# A nanobody against an ASCH domain-containing protein

The target is an ASCH domain-containing protein from Nostocales.

Target sequence: MKAISLWQPWASLIPLGMKQVETRHWSTRYKGDLLICSARRDNSSQETYFYEVVKPINPKLTYNDFPFGMAVAVVNLKNCLLMTNELISKQTSLEISLGLWEVGRYAWMFDNIRPIKPFEVIGRQGLFEVNFNG

Starting nanobody, numbered sequentially rather than by an antibody scheme: EVQLVESGGGLVQAGESLRLSCAASGSVQNIAVMGWYRQPPGKQREGVAAIAVVGTTWYAESVKGRFAISKANAKNTVYLQMNSLRPEDTAVYYCKVWRFFDEYWGQGTQVTVSS

Predicted complex (target, then binder):
């Protein structure tokens, strides 16, 4: 299965239903099942962002409960769209706060988001392959 | 690439009010949270109030019921209405913005509350 790696807390916001679009400076022609993986990187800025941005929106969450270096969800990658002023203007305030929305970047649009039991994955840059059949 | 301009600080007597404002400019797209921090004399900087773009607000316990945070319809200016001021509210007040994962700080504005 194709996979991408995100830093926490953004990786886990996808199976939690808070984040449905990933924002990247690069695109893909791939469509279909995509494994969402959390990177192992955990620094103080990620925790500060969580408590100042995410926690106020969803007070039940705790940073230390997020898995690192693990697959956390399967999504359907529906489209990869070039960001324009028009596309950005149509996004919810929540999506805007959880991604980097700038003209010329790409919106990776997800649907059919399926949380999974986390399992360890060695993440790589870009799209990579993981032995997982769903 | 976000610039923050704070105003409204000053010297007031206990029981009086002040209104701080913070205007954001530059790359203001993606602002997730705008808020206020303060550093009292000889103490660490502490959070005061914040407002998320989704509309949720947060207040420190010491200011609840006295301070109110709000946003202008222009969406790039945050206000802190500070009522019933006390000497312990004396601090440098800083505007802070999260633009996605980037933090931006204002220069600070002095608030001094005399007894």
């Amino acid at each position: 299965m194709k996979a991408i790696s995100l830093w926490q807390p953004w990786a886990s916001l996808i199976p939690l239903g808070m984040k449905q679009v990933e924002t990247r400076h690069w695109s893909t022609r791939y469509k279909g099942d995509l494994l969402i993986c959390s990177a192992r990187r955990d620094n103080s800025s990620q925790e500060t962002y969580f408590y100042e941005v995410v926690k106020p929106i969803n007070p039940k969450l705790t940073y230390n409960d997020f898995p690192f270096g693990m697959a956390v969800a399967v999504v359907n990658l529906k489209n990869c769209l070039l960001m324009t002023n028009e596309l950005i203007s149509k996004q919810t305030s929540l999506e805007i706060s959880l991604g980097l929305w700038e003209v010329g970047r790409y919106a990776w649009m997800f649907d059919n988001i399926r949380p999974i039991k986390p399992f360890e994955v060695i993440g790589r840059q870009g799209l990579f392959e993981v032995n997982f059949n769903g | 690439e976000v610039q923050l301009v704070e105003s409204g600080g000053g010297l007031v007597q206990a029981g009086e009010s002040l209104r701080l404002s913070c205007a954001a400019s530059g790359s203001v797209q993606n602002i997730a949270v705008m808020g206020w921090y303060r550093q009292p004399p000889g103490k660490q900087r502490e959070g005061v109030a914040a407002i998320a773009v989704v509309g949720t607000t947060w207040y420190a316990e010491s200011v609840k019921g006295r301070f109110a945070i709000s946003k202008a319809n222009a969406k790039n200016t945050v206000y802190l209405q500070m009522n019933s001021l006390r000497p312990e509210d004396t601090a440098v007040y800083y505007c802070k913005v999260w633009r996605f994962f980037d933090e931006y700080w204002g220069q600070g504005t002095q608030v001094t509350v005399s007894s």

All structures and binding outcomes here are computed predictions, not measurements.

## Contacts across the three CDRs

The first design combines p.Val53Arg and p.Phe100Gly. Binder Val53, in CDR2, rests against target Ser93, while Phe100, in CDR3, covers target Trp10, Leu98, Gly99 and Leu100. Should both edits be made, predicted recognition of the target continues about unaltered, so the starting design remains the running best. Arg53 adds target Ile96, Gly100 makes little contact, and binder Phe101 trades several partners for target Gly99 and Leu100, which may compensate.

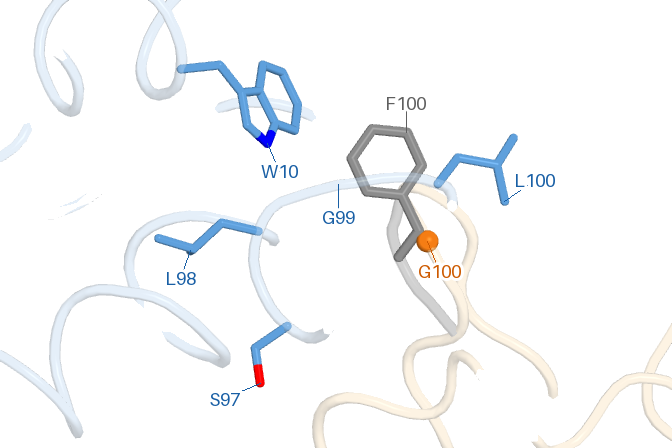
The p.Phe100Gly edit, with the old residue gray, the new one orange, and target Trp10 and Ser97 to Leu100 blue. Dashes in these pictures mark polar contacts in a single prediction; the text follows the consensus of the predictions, so the two can differ.

The next design pairs p.Val53Arg with p.Val33Tyr in CDR1, where the valine touches the target's own Val53. With this pair, the binder ends up binding better in the prediction and becomes the running best. Tyr33 spans target Glu52 and Val53, and Arg53 spans target Ser93 and Ile96. The longer side chains probably cover more surface, though neither edit is tested alone.

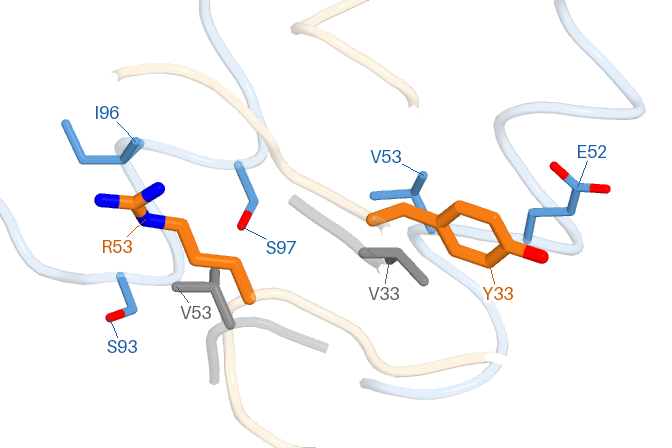
The p.Val53Arg and p.Val33Tyr edits with target Glu52, Val53, Ser93 and Ile96.

Next come p.Asn30Gly in CDR1 and p.Thr56Ile in CDR2. Asn30 hydrogen-bonds to the backbone of target Gly99 and Trp101, and Thr56 meets target Pro56. The double edit boosts predicted affinity and is carried forward. Gly30 gives up those bonds and only grazes target Ile96, while Ile56 contacts target Pro56 and Ile57. Added hydrophobic contact may outweigh the lost bonds, or glycine may relax the loop.

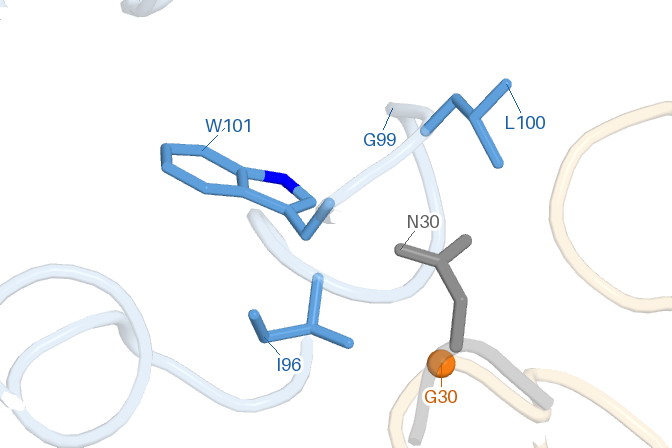
The p.Asn30Gly edit beside target Ile96, Gly99, Leu100 and Trp101.

Another design makes p.Ser27Gly in CDR1 and p.Trp98Ile in CDR3. Ser27 brushes target Glu102, while Trp98 lies against target Thr48, Tyr49 and Val53 and hydrogen-bonds to Glu52. Should these edits be made, recognition is expected to deteriorate sharply, so the running best stands. Gly27 has no stable partner, and Ile98 reaches only target Glu52 and Val53. Losing the broad indole and its hydrogen bond is the likelier cause.

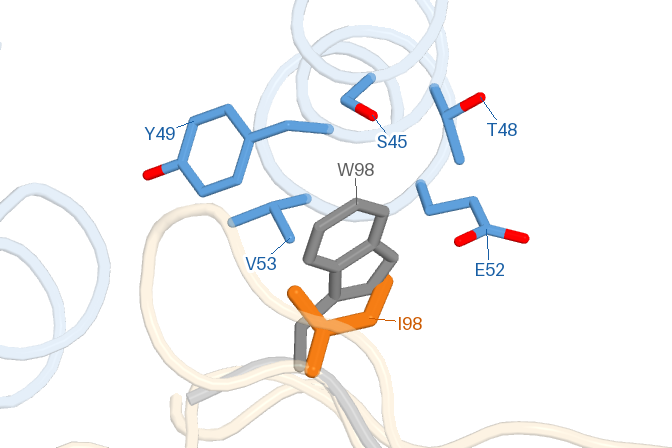
The p.Trp98Ile edit against target Thr48, Tyr49, Glu52 and Val53.

## Around the target helix at Ser93

The edits p.Ser27Asp and p.Arg53Lys replace the serine near target Glu102 and the arginine on target Ser93 and Ile96. As for this design, modelled binding ends up far worse, and it is dropped. Asp27 puts a negative charge near target Glu102, and Lys53 keeps only target Ile96. Repulsion and reduced packing could both contribute.

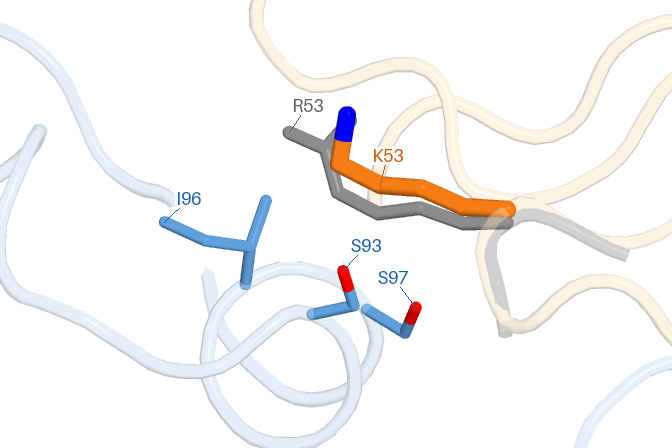
The p.Arg53Lys edit near target Ser93, Ile96 and Ser97.

In CDR1, p.Ala32Ile enlarges a residue that sits on target Ser97. The edit compromises predicted affinity and is not kept. Ile32 adds target Val53 and Ile96, but binder Arg53 loses target Ser93 and binder Val54 loses target Leu94. The branched side chain may prop CDR2 away from the helix.

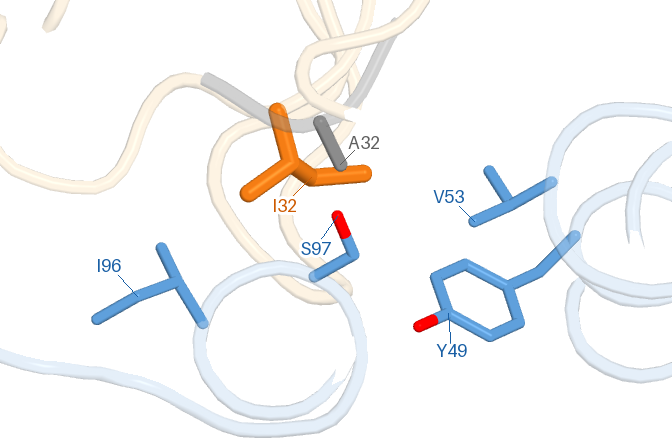
The p.Ala32Ile edit among target Tyr49, Val53, Ile96 and Ser97.

Within CDR2, p.Arg53Leu accompanies the reversion p.Ile56Thr. Arg53 contacts target Ser93 and Ile96, and Ile56 contacts target Pro56 and Ile57. Should both change, computed recognition deteriorates greatly, leaving the running best in place. Leu53 keeps the arginine's partners, while Thr56 loses target Ile57. That lost contact may matter, as may the missing positive charge.

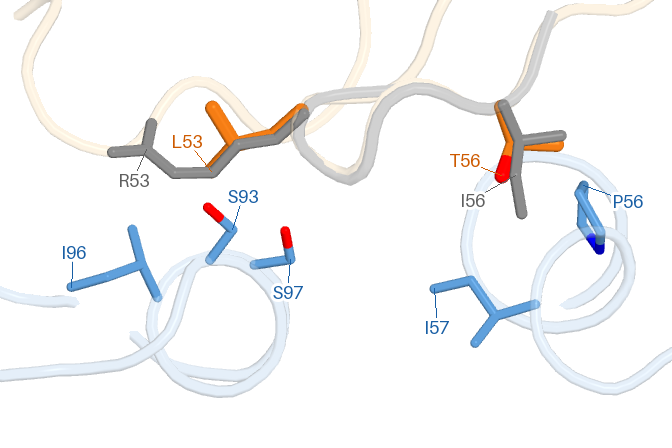
The p.Arg53Leu and p.Ile56Thr edits with target Pro56, Ile57, Ser93 and Ile96.

## CDR3 and the neighbouring loops

Within CDR3, p.Lys96Gln joins p.Phe101Leu. Lys96 forms a salt bridge with target Glu52, and Phe101 nestles among target Trp7, Trp10, Ser45, Gln46 and Tyr49. Here the binder ends up with far worse predicted binding, and neither edit stays. It cannot be placed reliably on the target, so its new contacts are unknown. Removing both a charge pair and an aromatic ring plausibly leaves it poorly anchored.

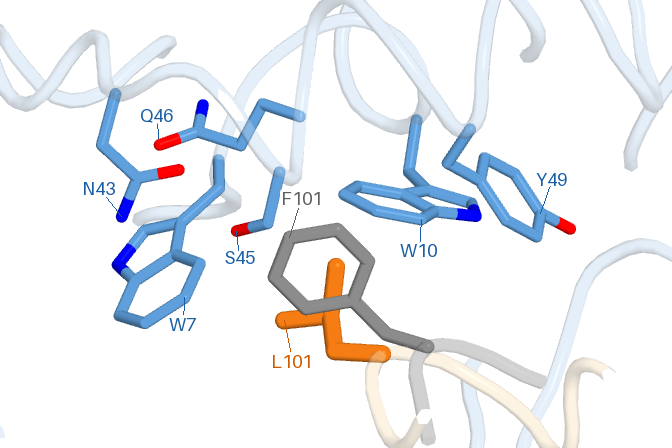
The p.Phe101Leu edit with target Trp7, Trp10, Ser45, Gln46 and Tyr49.

Now p.Phe100Gly is made alone, removing the ring that covers target Trp10 and Leu98 to Leu100. The edit essentially spares predicted affinity, and the running best keeps Phe100. Gly100 only skims the surface, and binder Arg99 picks up target Leu100. The ring seems dispensable despite its contacts, perhaps because its neighbours adjust.

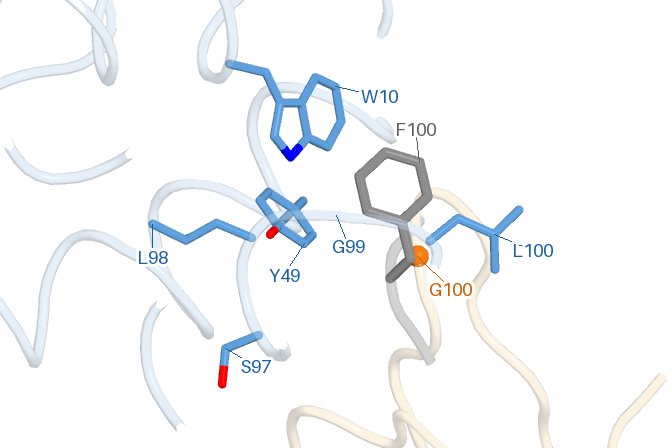
The p.Phe100Gly edit beside target Trp10, Tyr49 and Ser97 to Leu100.

The following design carries p.Val54Ala in CDR2 and p.Lys96His. Val54 touches target Ile57, Ser93 and Leu94, and Lys96 pairs with target Glu52. Should these edits be made, recognition is predicted to fall steeply, so both are discarded. The binder shifts position, Ala54 holds no lasting contact, and His96 hardly reaches target Glu52. Alanine is probably too small, and histidine too short and too weakly charged, though their effects cannot be separated.

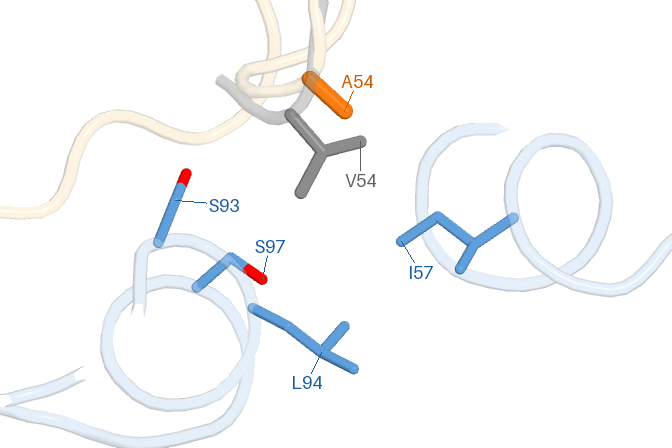
The p.Val54Ala edit near target Ile57, Ser93, Leu94 and Ser97.

With p.Gly30Asp and p.Trp98Leu, the design changes the glycine near target Ile96 and the tryptophan on target Thr48, Tyr49, Glu52 and Val53. As for this pair, computed binding ends up far worse, and the running best holds. No dependable arrangement of the complex emerges. Another large loss without Trp98 suggests that the indole matters, although Asp30 may share the blame.

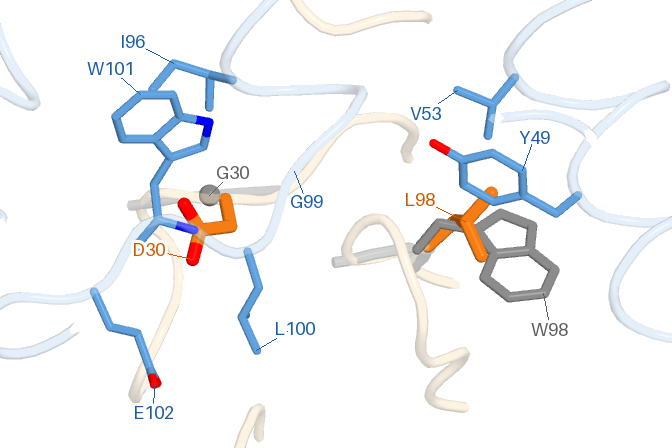
The p.Trp98Leu and p.Gly30Asp edits, laid onto the earlier design's pose, with target Tyr49, Val53, Ile96 and Gly99 to Glu102.

Further along CDR3, p.Glu103Pro replaces a residue with no persistent target contact. The edit leaves predicted affinity about the same and is not adopted. Pro103 also stays clear of the target, which likely explains the tolerance. Binder Arg99 loses a hydrogen bond to the backbone of target Trp101, so that bond appears to count for little.

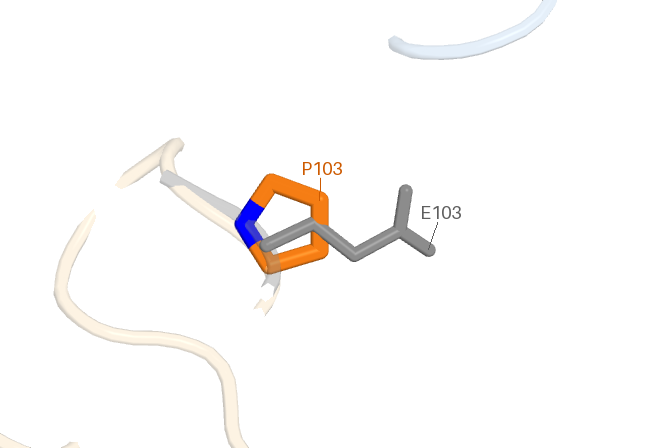
The p.Glu103Pro edit, with no target residue close enough to draw.

The edit p.Phe100Tyr adds a hydroxyl to the ring lying on target Trp10 and Leu98 to Leu100. Should it be made, modelled recognition continues much as before, and Phe100 stays. Tyr100 keeps the same partners, suggesting that the hydroxyl fits but adds little.

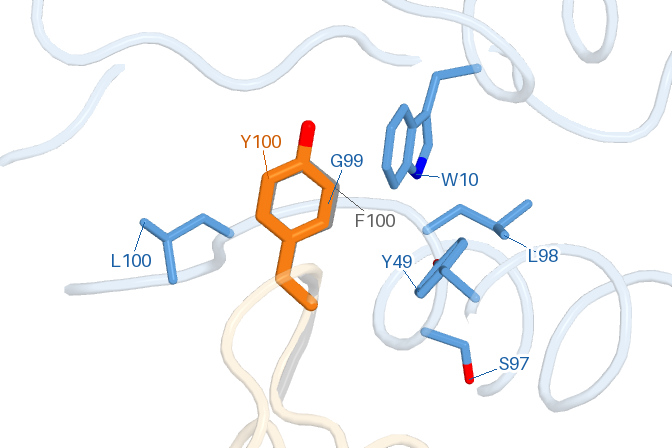
The p.Phe100Tyr edit against target Trp10, Tyr49 and Ser97 to Leu100.

## CDR2 and the target loop at Gly99

In CDR2, p.Ala52Leu lengthens a side chain that has no regular contact with the target. As for this edit, the binder ends up with better predicted binding and becomes the running best. Leu52 reaches target Val53, Pro56 and Ile57, probably filling a gap over this hydrophobic patch. Target Glu52 also gains a hydrogen bond from binder Tyr33 and packing from framework Tyr37.

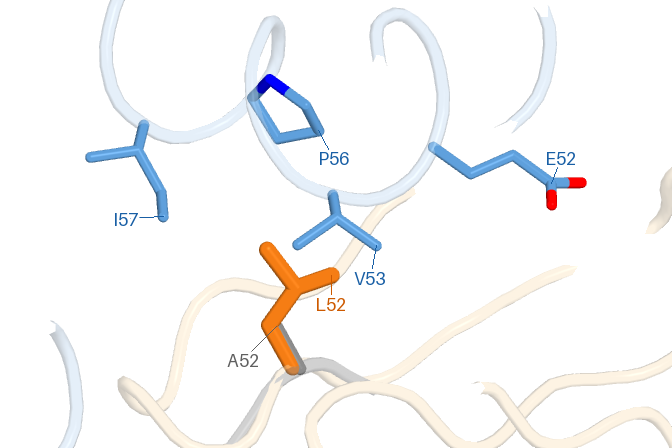
The p.Ala52Leu edit facing target Glu52, Val53, Pro56 and Ile57.

In CDR3, p.Arg99Gly comes with p.Phe100Ile. Arg99 forms a salt bridge with target Glu102, and Phe100 covers target Trp10 and Leu98 to Leu100. The pair severely compromises predicted affinity and is set aside. Gly99 just brushes target Leu100, Ile100 keeps the ring's partners and adds target Tyr49, and binder Phe101 loses target Ser45 and Gln46. Since position 100 tolerates glycine and tyrosine, losing the arginine is the likelier cause, though isoleucine is untested alone.

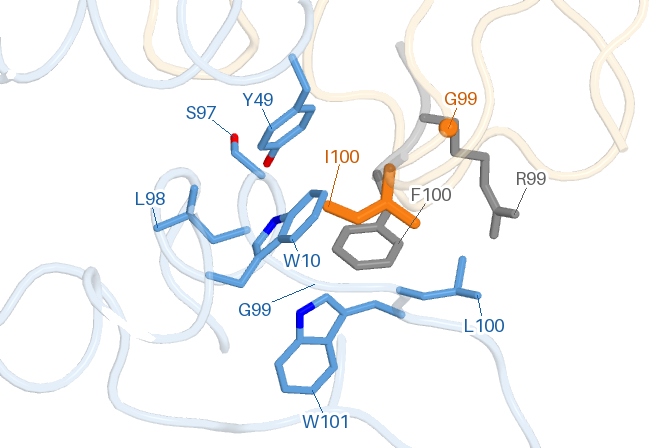
The p.Phe100Ile and p.Arg99Gly edits with target Trp10, Tyr49 and Ser97 to Trp101.

The edits p.Gly30Ile and p.Arg53Ser replace the glycine that grazes target Ile96 and the arginine on target Ser93 and Ile96. Should both be made, recognition is expected to deteriorate, so neither is kept. Ile30 leans on target Ile96, and Ser53 exchanges the arginine's packing for a hydrogen bond to target Ser97. Binder Tyr33 also loses its hydrogen bond to target Glu52. The new contacts apparently do not repay these losses.

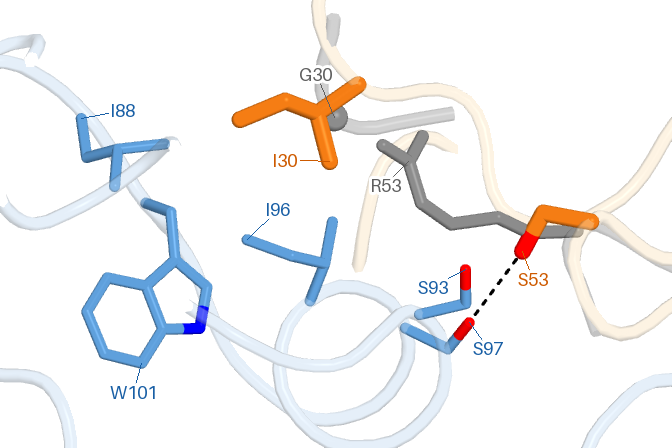
The p.Arg53Ser and p.Gly30Ile edits near target Ser93, Ile96, Ser97 and Trp101.

## The whole interface

The overall best carries p.Asn30Gly, p.Val33Tyr, p.Ala52Leu, p.Val53Arg and p.Thr56Ile. It is predicted to bind far better than the start, with a confidently modelled interface.

Final sequence: EVQLVESGGGLVQAGESLRLSCAASGSVQGIAYMGWYRQPPGKQREGVAAILRVGITWYAESVKGRFAISKANAKNTVYLQMNSLRPEDTAVYYCKVWRFFDEYWGQGTQVTVSS

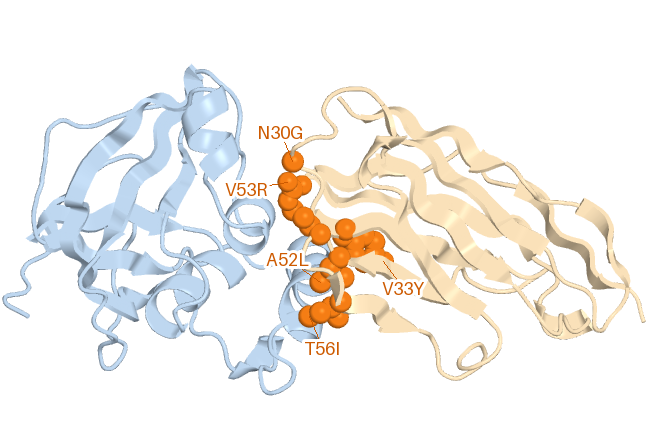
The final complex, with the target pale blue, the binder pale orange and side chains that differ from the start as orange spheres.

The predictions favor hydrophobic cover over target Val53, Pro56 and Ile57, supplied by binder Leu52, Val54 and Ile56. Only Leu52 shows its benefit in isolation. They also favor aromatic Trp98 and Phe101 around target Tyr49, Tyr33 and Tyr37 hydrogen-bonding to target Glu52, and a long Arg53 across target Ser93 and Ile96. Positive charges suit the acidic sites, with binder Lys96 at target Glu52 and binder Arg99 at target Glu102.

Binder position 100 accepts glycine or tyrosine, and 103 accepts proline, without predicted gain. The predictions argue against bulk at binder position 32 and, on the evidence of paired edits, against acidic residues at 27 or 30, smaller side chains at 53, 54, 98 or 101, and giving up either salt bridge.